A phenylalanine near the end of the chain, the only one in the site, stood out on the target, an RNA-binding protein from Chitinilyticum. The binder was a nanobody (VHH). Every structure, gain, loss and neutral result here was a computational estimate, not a measurement.

Target sequence: MQIMITNLPSDASAESVTRLLHEELGLGAAHDITMAPGLGERVAALFSLDASDAAVHALIDKLNGYHWQGRTLGASHASMFKE

Starting nanobody: QVQLQESGGGLVQTGGSLRLSCKASGRISSRTLMAWSRQAPGKQREFVASIDWSDGSTYYSGSVKGRFTVSRDNAKETVYLQMNDLKPEDSAVYYCAAFVFYREGGSPYVDYYWGRGTQVTVSS

Structure prediction before any mutation:
């Protein structure tokens, strides 16, 4: 399952997002963390997690509204990246 | 470029219902996530609901789950937020957002677009 985090601070990096996922949220199975820049100074991050649909949905619900480094984060499945 | 225009806000009594609309102009593709957020005076903007344009998957904040429904009409490029059983704490400016994903040279990118917002006021 691929997951997106949105509304990250502009100085977020794959390293800082990895620490959030692994250390703060305890998701050591999260992998392939990739930053996705775009218009303006906002960034998103993409990562993979091999878990049940229910566990992924619960994680997305937790990330939606999570306060981190002065930002209130958003999250969703990233299924729109299919080829 | 995507431009977003919300409508449907207003004054409603506790227990009432409203339906918000967000019309997108520009290019909406299967690589788009549409979302609703809200901000009350003096509070941080908070996530309300989202819909994945590719497969219609929906997500809700815990505070609105079971009361609000996000939906879409692909032909009209419009997203809706049906708000039922409204409470005074639902009073806020509601914003529509579009998150457009693309790849360039194999690297992922996401562009953010925001609407101007529509006021919802729930009286007790």
């Amino acid at each position: 399952m691929q997951i997106m985090i949105t509304n990250l601070p502009s100085d977020a990096s794959a390293e800082s997002v990895t620490r959030l996922l692994h250390e703060e949220l305890g998701l050591g199975a999260a992998h392939d963390i990739t930053m996705a820049p775009g218009l303006g100074e906002r960034v998103a991050a993409l990562f993979s997690l091999d878990a049940s649909d229910a566990a992924v949905h619960a994680l997305i619900d937790k990330l939606n509204g999570y306060h981190w480094q002065g930002r209130t984060l958003g999250a969703s499945h990233a299924s729109m990246f299919k080829e | 470029q995507v431009q977003l225009q919300e409508s449907g806000g207003g004054l409603v009594q506790t227990g009432g219902s409203l339906r918000l609309s967000c019309k997108a102009s520009g290019r909406i593709s299967s690589r788009t996530l549409m979302a609703w957020s809200r901000q009350a005076p003096g509070k941080q903007r908070e996530f309300v609901a989202s819909i994945d344009w590719s497969d219609g998957s929906t997500y809700y904040s815990g505070s609105v789950k079971g009361r609000f429904t996000v939906s879409r009409d692909n032909a009209k490029e419009t997203v809706y937020l049906q708000m039922n059983d409204l409470k005074p704490e639902d009073s806020a400016v509601y914003y529509c957002a579009a998150f457009v994903f693309y790849r360039e040279g194999g690297s992922p990118y996401v562009d953010y677009y925001w609407g101007r917002g529509t006021q919802v006021t729930v009286s007790s």

Numbering ran sequentially along each chain, with no antibody scheme applied. That phenylalanine, target Phe81, faced the nanobody's CDR3, which also ran along the target loop from Pro37 to Val43. CDR1 and CDR2 lay around target Ser76 and Met80. A script made each candidate by swapping binder residues in the baseline, the best design so far.

## Candidate 1: D52K and E104V

Asp52 in CDR2 hydrogen-bonded to target Ser79 and rested against target Met80, while Glu104 in CDR3 had no lasting contact. The predicted binding outlook for D52K with E104V was likely neutral, and the baseline stayed.

Lys52 kept both contacts despite the reversed charge, and Val104 made none. Binder Tyr112 gained a backbone bond to target Leu39, perhaps offsetting contacts lost by binder Arg31 and Ser54.

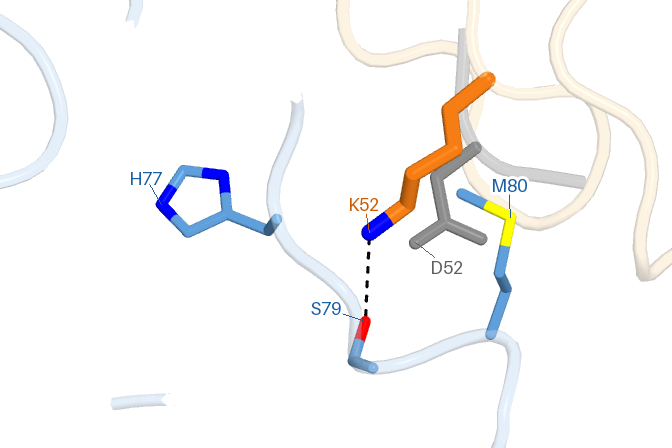
D52K, with the old side chain in gray, the new in orange, and target His77, Ser79 and Met80 in blue. These views use one predicted model apiece and draw its polar contacts as dashes; only those that persist from model to model count as bonds in the text.

## Candidate 2: D52T and F101Y

Asp52, beside target Ser79 and Met80, was swapped along with CDR3's Phe101, which touched target Met4, Met80 and Phe81. The computed effect on affinity was strongly beneficial, and both swaps entered the baseline.

Thr52 kept only target Met80, and Tyr101 only target Phe81, while binder Ser54 lost its bond to target Ser79. These sparser contacts did not explain the gain, and neither swap could be credited alone.

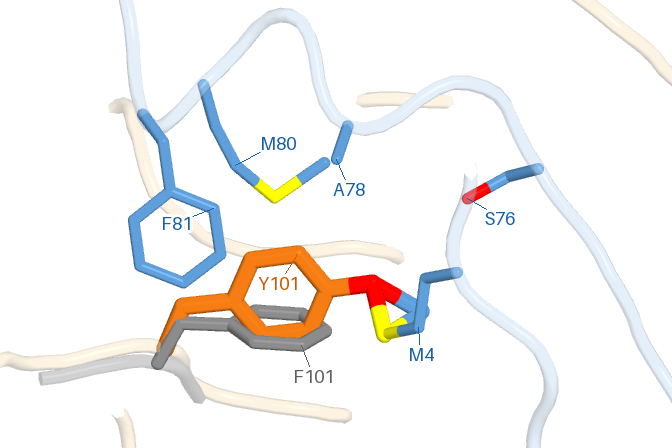
F101Y with target Met4, Ser76, Ala78, Met80 and Phe81.

## Candidate 3: S57R and Y109F

Ser57 in CDR2 hydrogen-bonded to target His77, and Tyr109 in CDR3 lay against target Pro37. With S57R and Y109F, predicted binding improved, and both were carried forward.

Arg57 kept the hydrogen bond, leaned on target His77 and formed a salt bridge with target Asp53. Binder Tyr59 gained a bond to that histidine's backbone, and Phe109 stayed on target Pro37. The new charge pair was a plausible cause, though this candidate did not isolate it.

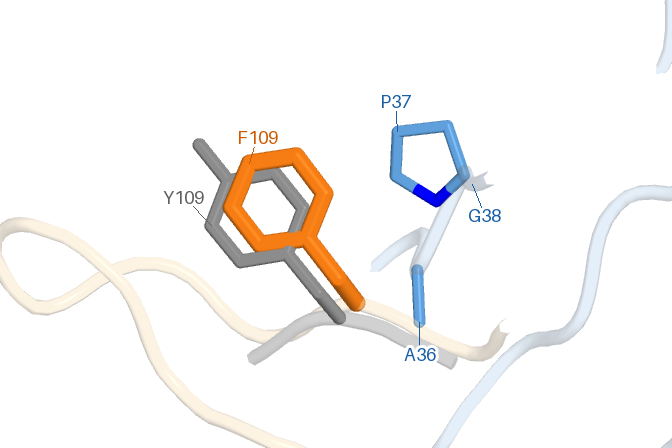
Y109F with target Ala36, Pro37 and Gly38.

## Candidate 4: R57S

This swap restored serine in place of Arg57, which engaged target Asp53 and His77. The modelled binding outlook was strongly negative, so arginine stayed.

Ser57 held no steady contact. As the only swap, it isolated the value of arginine, whose length and positive charge probably let it reach the target's acid while lying along the histidine.

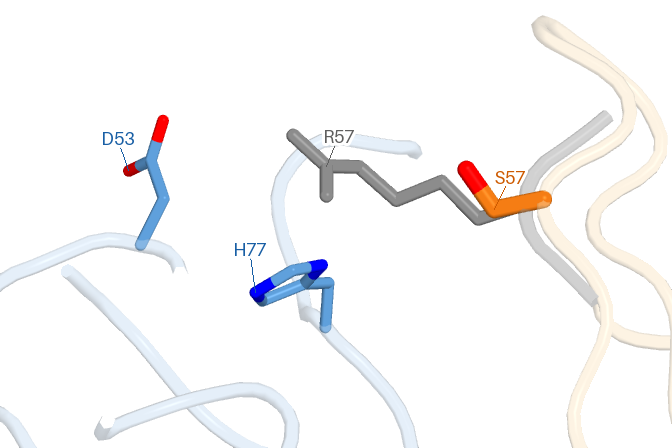
R57S with target Asp53 and His77.

## Candidate 5: F99K and Y112F

In CDR3, Phe99 touched target Thr6. Tyr112 nestled among target Thr6, Asn7, Arg42 and Val43, hydrogen-bonded to the backbones of target Asn7 and Val43, and paired its own backbone with that of target Leu39. The expected effect of F99K and Y112F on affinity was severely detrimental, and neither was kept.

The nanobody adopted another pose, with Lys99 meeting target Gln2, Phe81 and Glu83, and Phe112 against target Leu39, Leu46 and Phe81. The missing hydroxyl, the added charge or both may have unsettled the original fit.

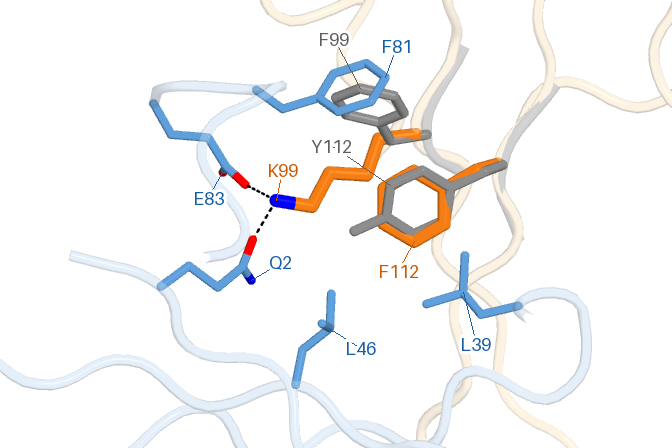
Y112F and F99K with target Gln2, Leu39, Leu46, Phe81 and Glu83, the old binder laid onto the new pose.

## Candidate 6: Y112L

Tyr112, with its bonds to the target backbone at Asn7, Leu39 and Val43, was now swapped alone. With Y112L, predicted binding weakened sharply, and the baseline stood.

The pose changed, and Leu112 only grazed target Gln2, Ser48, Ala78 and Lys82. Leucine offered neither a flat ring nor a hydroxyl, suggesting that hydrophobic bulk alone was not enough here.

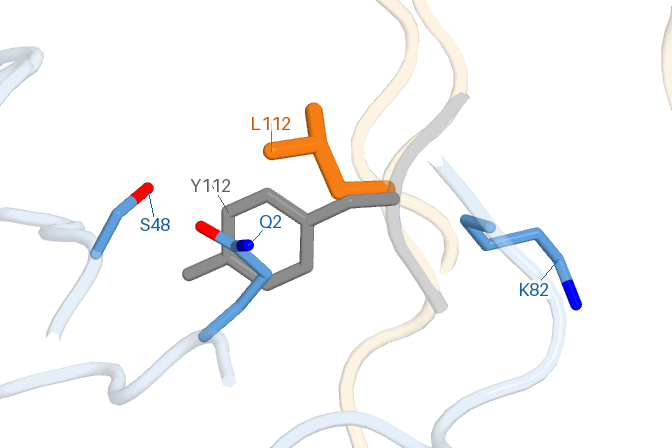
Y112L with target Gln2, Ser48 and Lys82, the old binder laid onto the new pose.

## Candidate 7: R31D and Y112S

Arg31 in CDR1 rested on target Phe81, and Tyr112 bridged target Asn7 and Val43. The computed binding outlook for R31D with Y112S was very poor, and both were dropped.

In an altered pose, Asp31 had no stable partner and Ser112 hydrogen-bonded to target Gln2. Serine was probably too short to place its hydroxyl where tyrosine had, although the charge reversal could also have contributed.

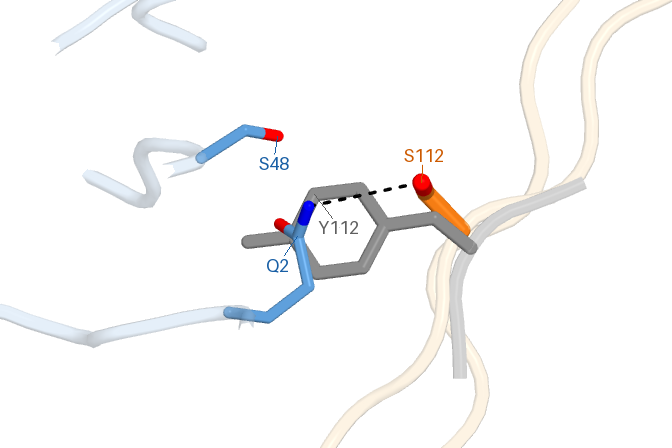
Y112S with target Gln2 and Ser48, the old binder laid onto the new pose.

## Candidate 8: F109R

Phe109 in CDR3 lay against target Pro37. The predicted effect of F109R on affinity was beneficial, and arginine joined the baseline.

Arg109 touched the same proline, while binder Thr52 eased away from target Met80. No new salt bridge appeared, and the contacts left the gain unexplained. Arginine may have suited the spot by pairing a nonpolar stem with a readily hydrated tip.

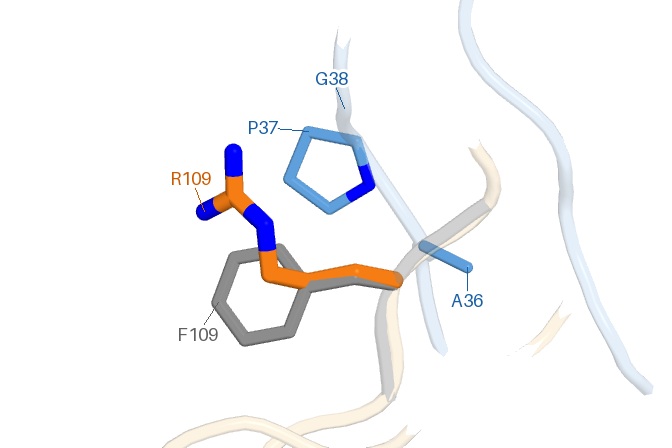
F109R with target Ala36, Pro37 and Gly38.

## Candidate 9: T58V and Y101D

Thr58 in CDR2 brushed target His57, and Tyr101 sat against target Leu46 and Phe81. With T58V and Y101D, modelled binding weakened greatly, so neither was adopted.

The pose shifted, and neither new residue held a contact. Putting a small acid in place of a ring beside hydrophobic side chains seemed the likelier cause, but the swaps were not separated.

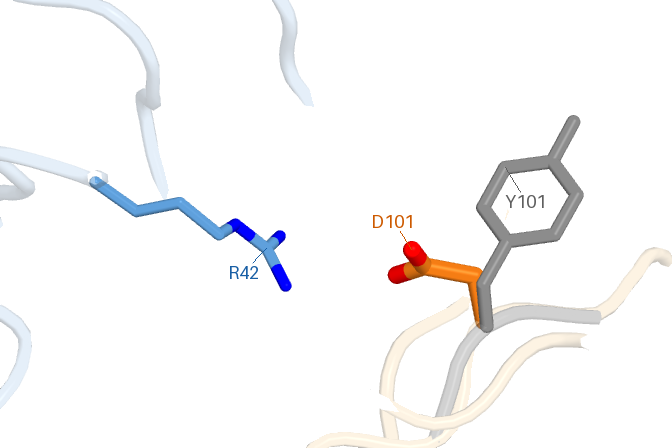
Y101D with target Arg42, the old binder laid onto the new pose.

## Candidate 10: R109M

Arg109, resting on target Pro37, became methionine, also flexible but uncharged. The predicted binding outlook was likely negative, and arginine remained.

Met109 still touched the proline, so contacts did not account for the difference. Arginine had now outperformed two nonpolar residues, hinting that its charge or polarity mattered.

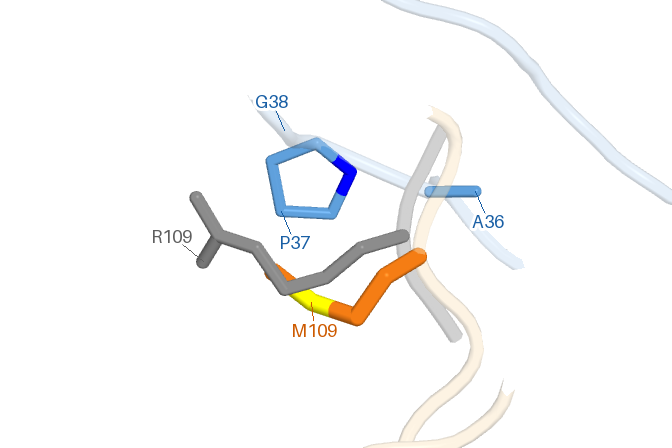
R109M with target Ala36, Pro37 and Gly38.

## Candidate 11: R57G and R109I

Arg57 engaged target Asp53 and His77, and Arg109 touched target Pro37. The computed effect of R57G and R109I on affinity was strongly detrimental, and both arginines stayed.

Gly57 had no steady partner, Ile109 only skimmed target Ala36 to Gly38, and binder Tyr59 lost its bond to the backbone of target His77. New packing by binder Thr52 and Val110 apparently could not compensate. The lost salt bridge probably contributed, as with R57S.

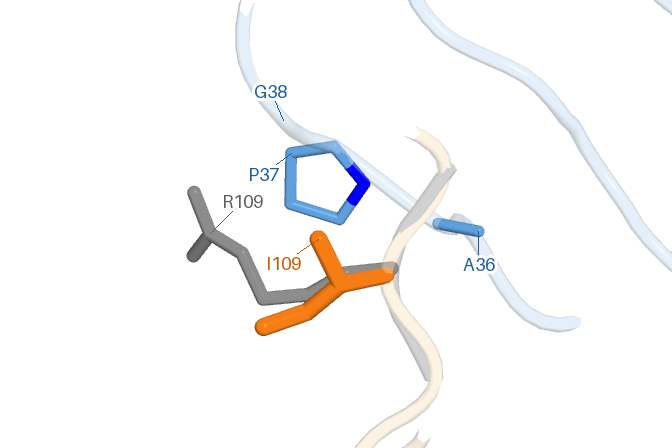
R109I with target Ala36, Pro37 and Gly38.

## Candidate 12: R31I and R57D

In this baseline, Arg31 touched target Phe81 and formed a salt bridge with target Glu83, while Arg57 held target Asp53 and His77. With R31I and R57D, predicted binding weakened steeply, and the pair was discarded.

The nanobody moved, leaving both new residues without lasting contacts. Both salt bridges were gone, and Asp57 may also have been repelled by target Asp53.

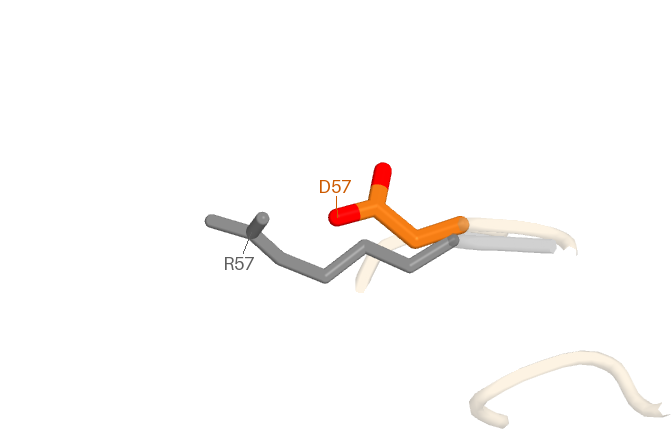
R57D, the old binder laid onto the new pose, with no target residue close enough to draw.

## Candidate 13: D111I

Asp111 in CDR3 lay against target Leu39 and hydrogen-bonded to its backbone. The modelled binding outlook for D111I was strongly negative, and aspartate was retained.

Ile111 scarcely reached that leucine, and binder Tyr112 lost its backbone bond to it as well. Isoleucine's side chain could not accept a hydrogen bond, which probably loosened this stretch of CDR3 from the target loop.

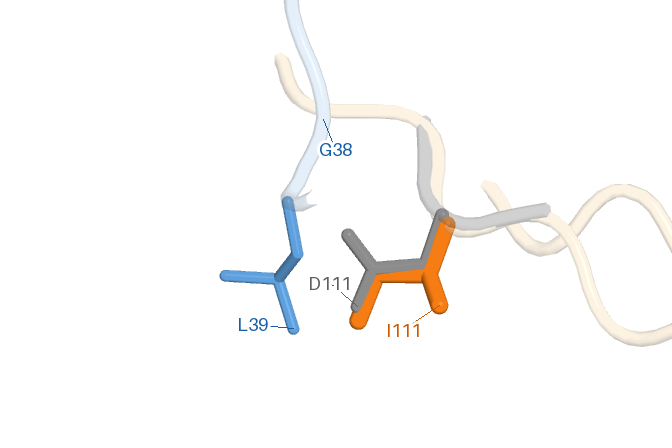
D111I with target Gly38 and Leu39.

## Candidate 14: D55Q and Y59H

In CDR2, Asp55 grazed target Met80. Tyr59 lay across target His57, Ile60 and Ser76 and bonded to both the side chain and backbone of target His77. The expected effect of D55Q and Y59H on affinity was severely detrimental, and the baseline stood.

No reliable pose emerged, so new contacts could not be read. The shorter histidine may have failed to span tyrosine's partners, though a role for D55Q was not excluded.

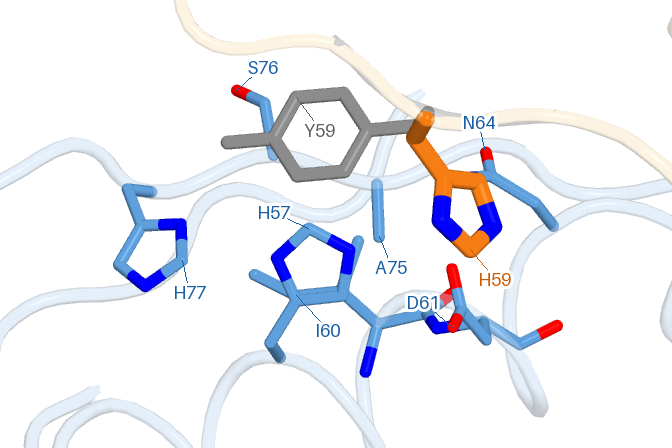
Y59H with target residues including His57, Ile60, Ser76 and His77, the variant laid onto the earlier pose.

## Candidate 15: T52V and Y101M

Thr52 lightly touched target Ser76, His77 and Met80, and Tyr101 rested on target Leu46 and Phe81. With T52V and Y101M, computed binding weakened, and neither was kept.

Val52 settled against target Met80, while Met101 kept target Phe81 but lost target Leu46. A flexible chain perhaps covered this patch less well than a ring, but the loss of threonine's hydroxyl could also have mattered.

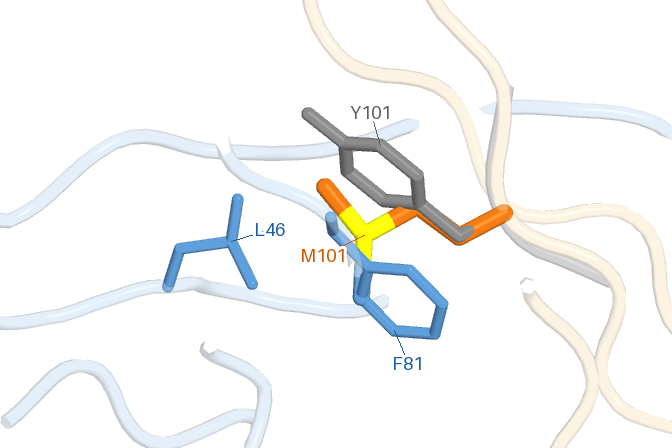
Y101M with target Leu46 and Phe81.

## Candidate 16: L33Y and S54A

Leu33 in CDR1 touched target Met4 and Ser76, and Ser54 in CDR2 brushed target Met80. The predicted binding outlook for L33Y with S54A was likely neutral, leaving the baseline unchanged.

Tyr33 kept leucine's partners and added a hydrogen bond to target Thr6. Ala54 settled on target Met80, and other binder residues gained packing too. However, binder Arg57 and Tyr59 lost bonds to target His77, and Tyr59 left target Ser76, so gains and losses may have cancelled.

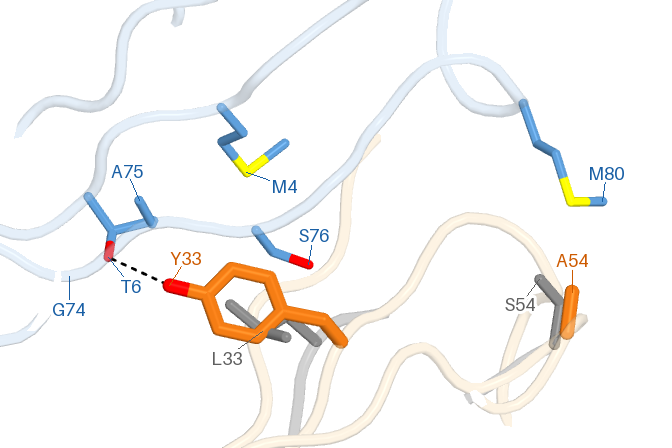
L33Y and S54A with target residues including Met4, Thr6, Ser76 and Met80.

## Candidate 17: P108M and D111E

In CDR3, Pro108 fitted against target Thr34, Ala36 and Leu46, and Asp111 bonded to the backbone of target Leu39. The modelled effect of P108M and D111E on affinity was strongly detrimental, and both were rejected.

The complex was too uncertain to assign contacts. Losing proline's rigidity, lengthening the acid or both may have spoiled the loop's fit.

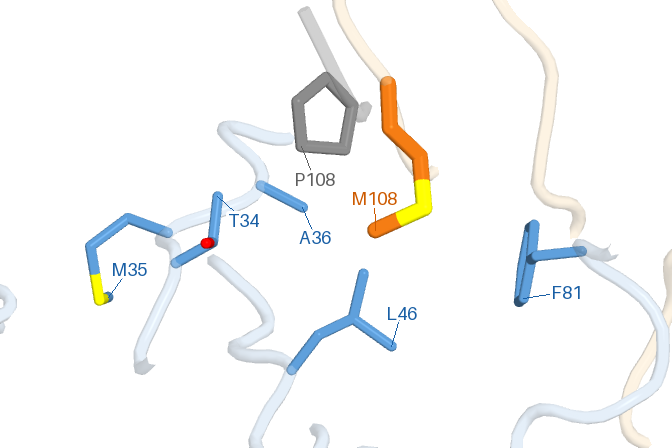
P108M with target Thr34, Met35, Ala36, Leu46 and Phe81.

## What this target wanted

The best design was candidate 8, which differed from the start by D52T, S57R, F101Y and Y109R. It had a confidently modelled interface and was predicted to bind far better than the starting nanobody.

Final sequence: QVQLQESGGGLVQTGGSLRLSCKASGRISSRTLMAWSRQAPGKQREFVASITWSDGRTYYSGSVKGRFTVSRDNAKETVYLQMNDLKPEDSAVYYCAAFVYYREGGSPRVDYYWGRGTQVTVSS

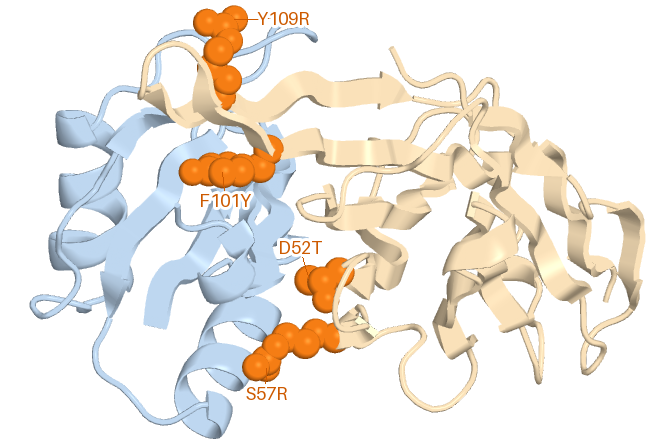
The whole final complex, with the target pale blue, the binder pale orange and the side chains changed from the start as orange spheres.

The predictions favored a CDR3 fastened to the target's backbone, with tyrosine at binder position 112 reaching target Asn7 and Val43, and aspartate at 111 holding target Leu39. In CDR2, they favored a long, positive arginine at 57, facing target Asp53 and His77. Single swaps supported all three choices, as well as arginine over phenylalanine or methionine at binder position 109.

Paired swaps gave less direct support for tyrosine at binder position 101 against target Leu46 and Phe81, together with threonine at 52. Evidence of the same kind favored keeping binder Tyr59 along target His77, Pro108 by target Ala36, Phe99 on target Thr6 and Arg31 near target Glu83.

The predictions disfavored shrinking binder Tyr112 or Arg57 and making Asp111 hydrophobic, and probably also placing acids at binder positions 31, 57 or 101. Extra packing brought no predicted benefit when it came at the expense of existing hydrogen bonds.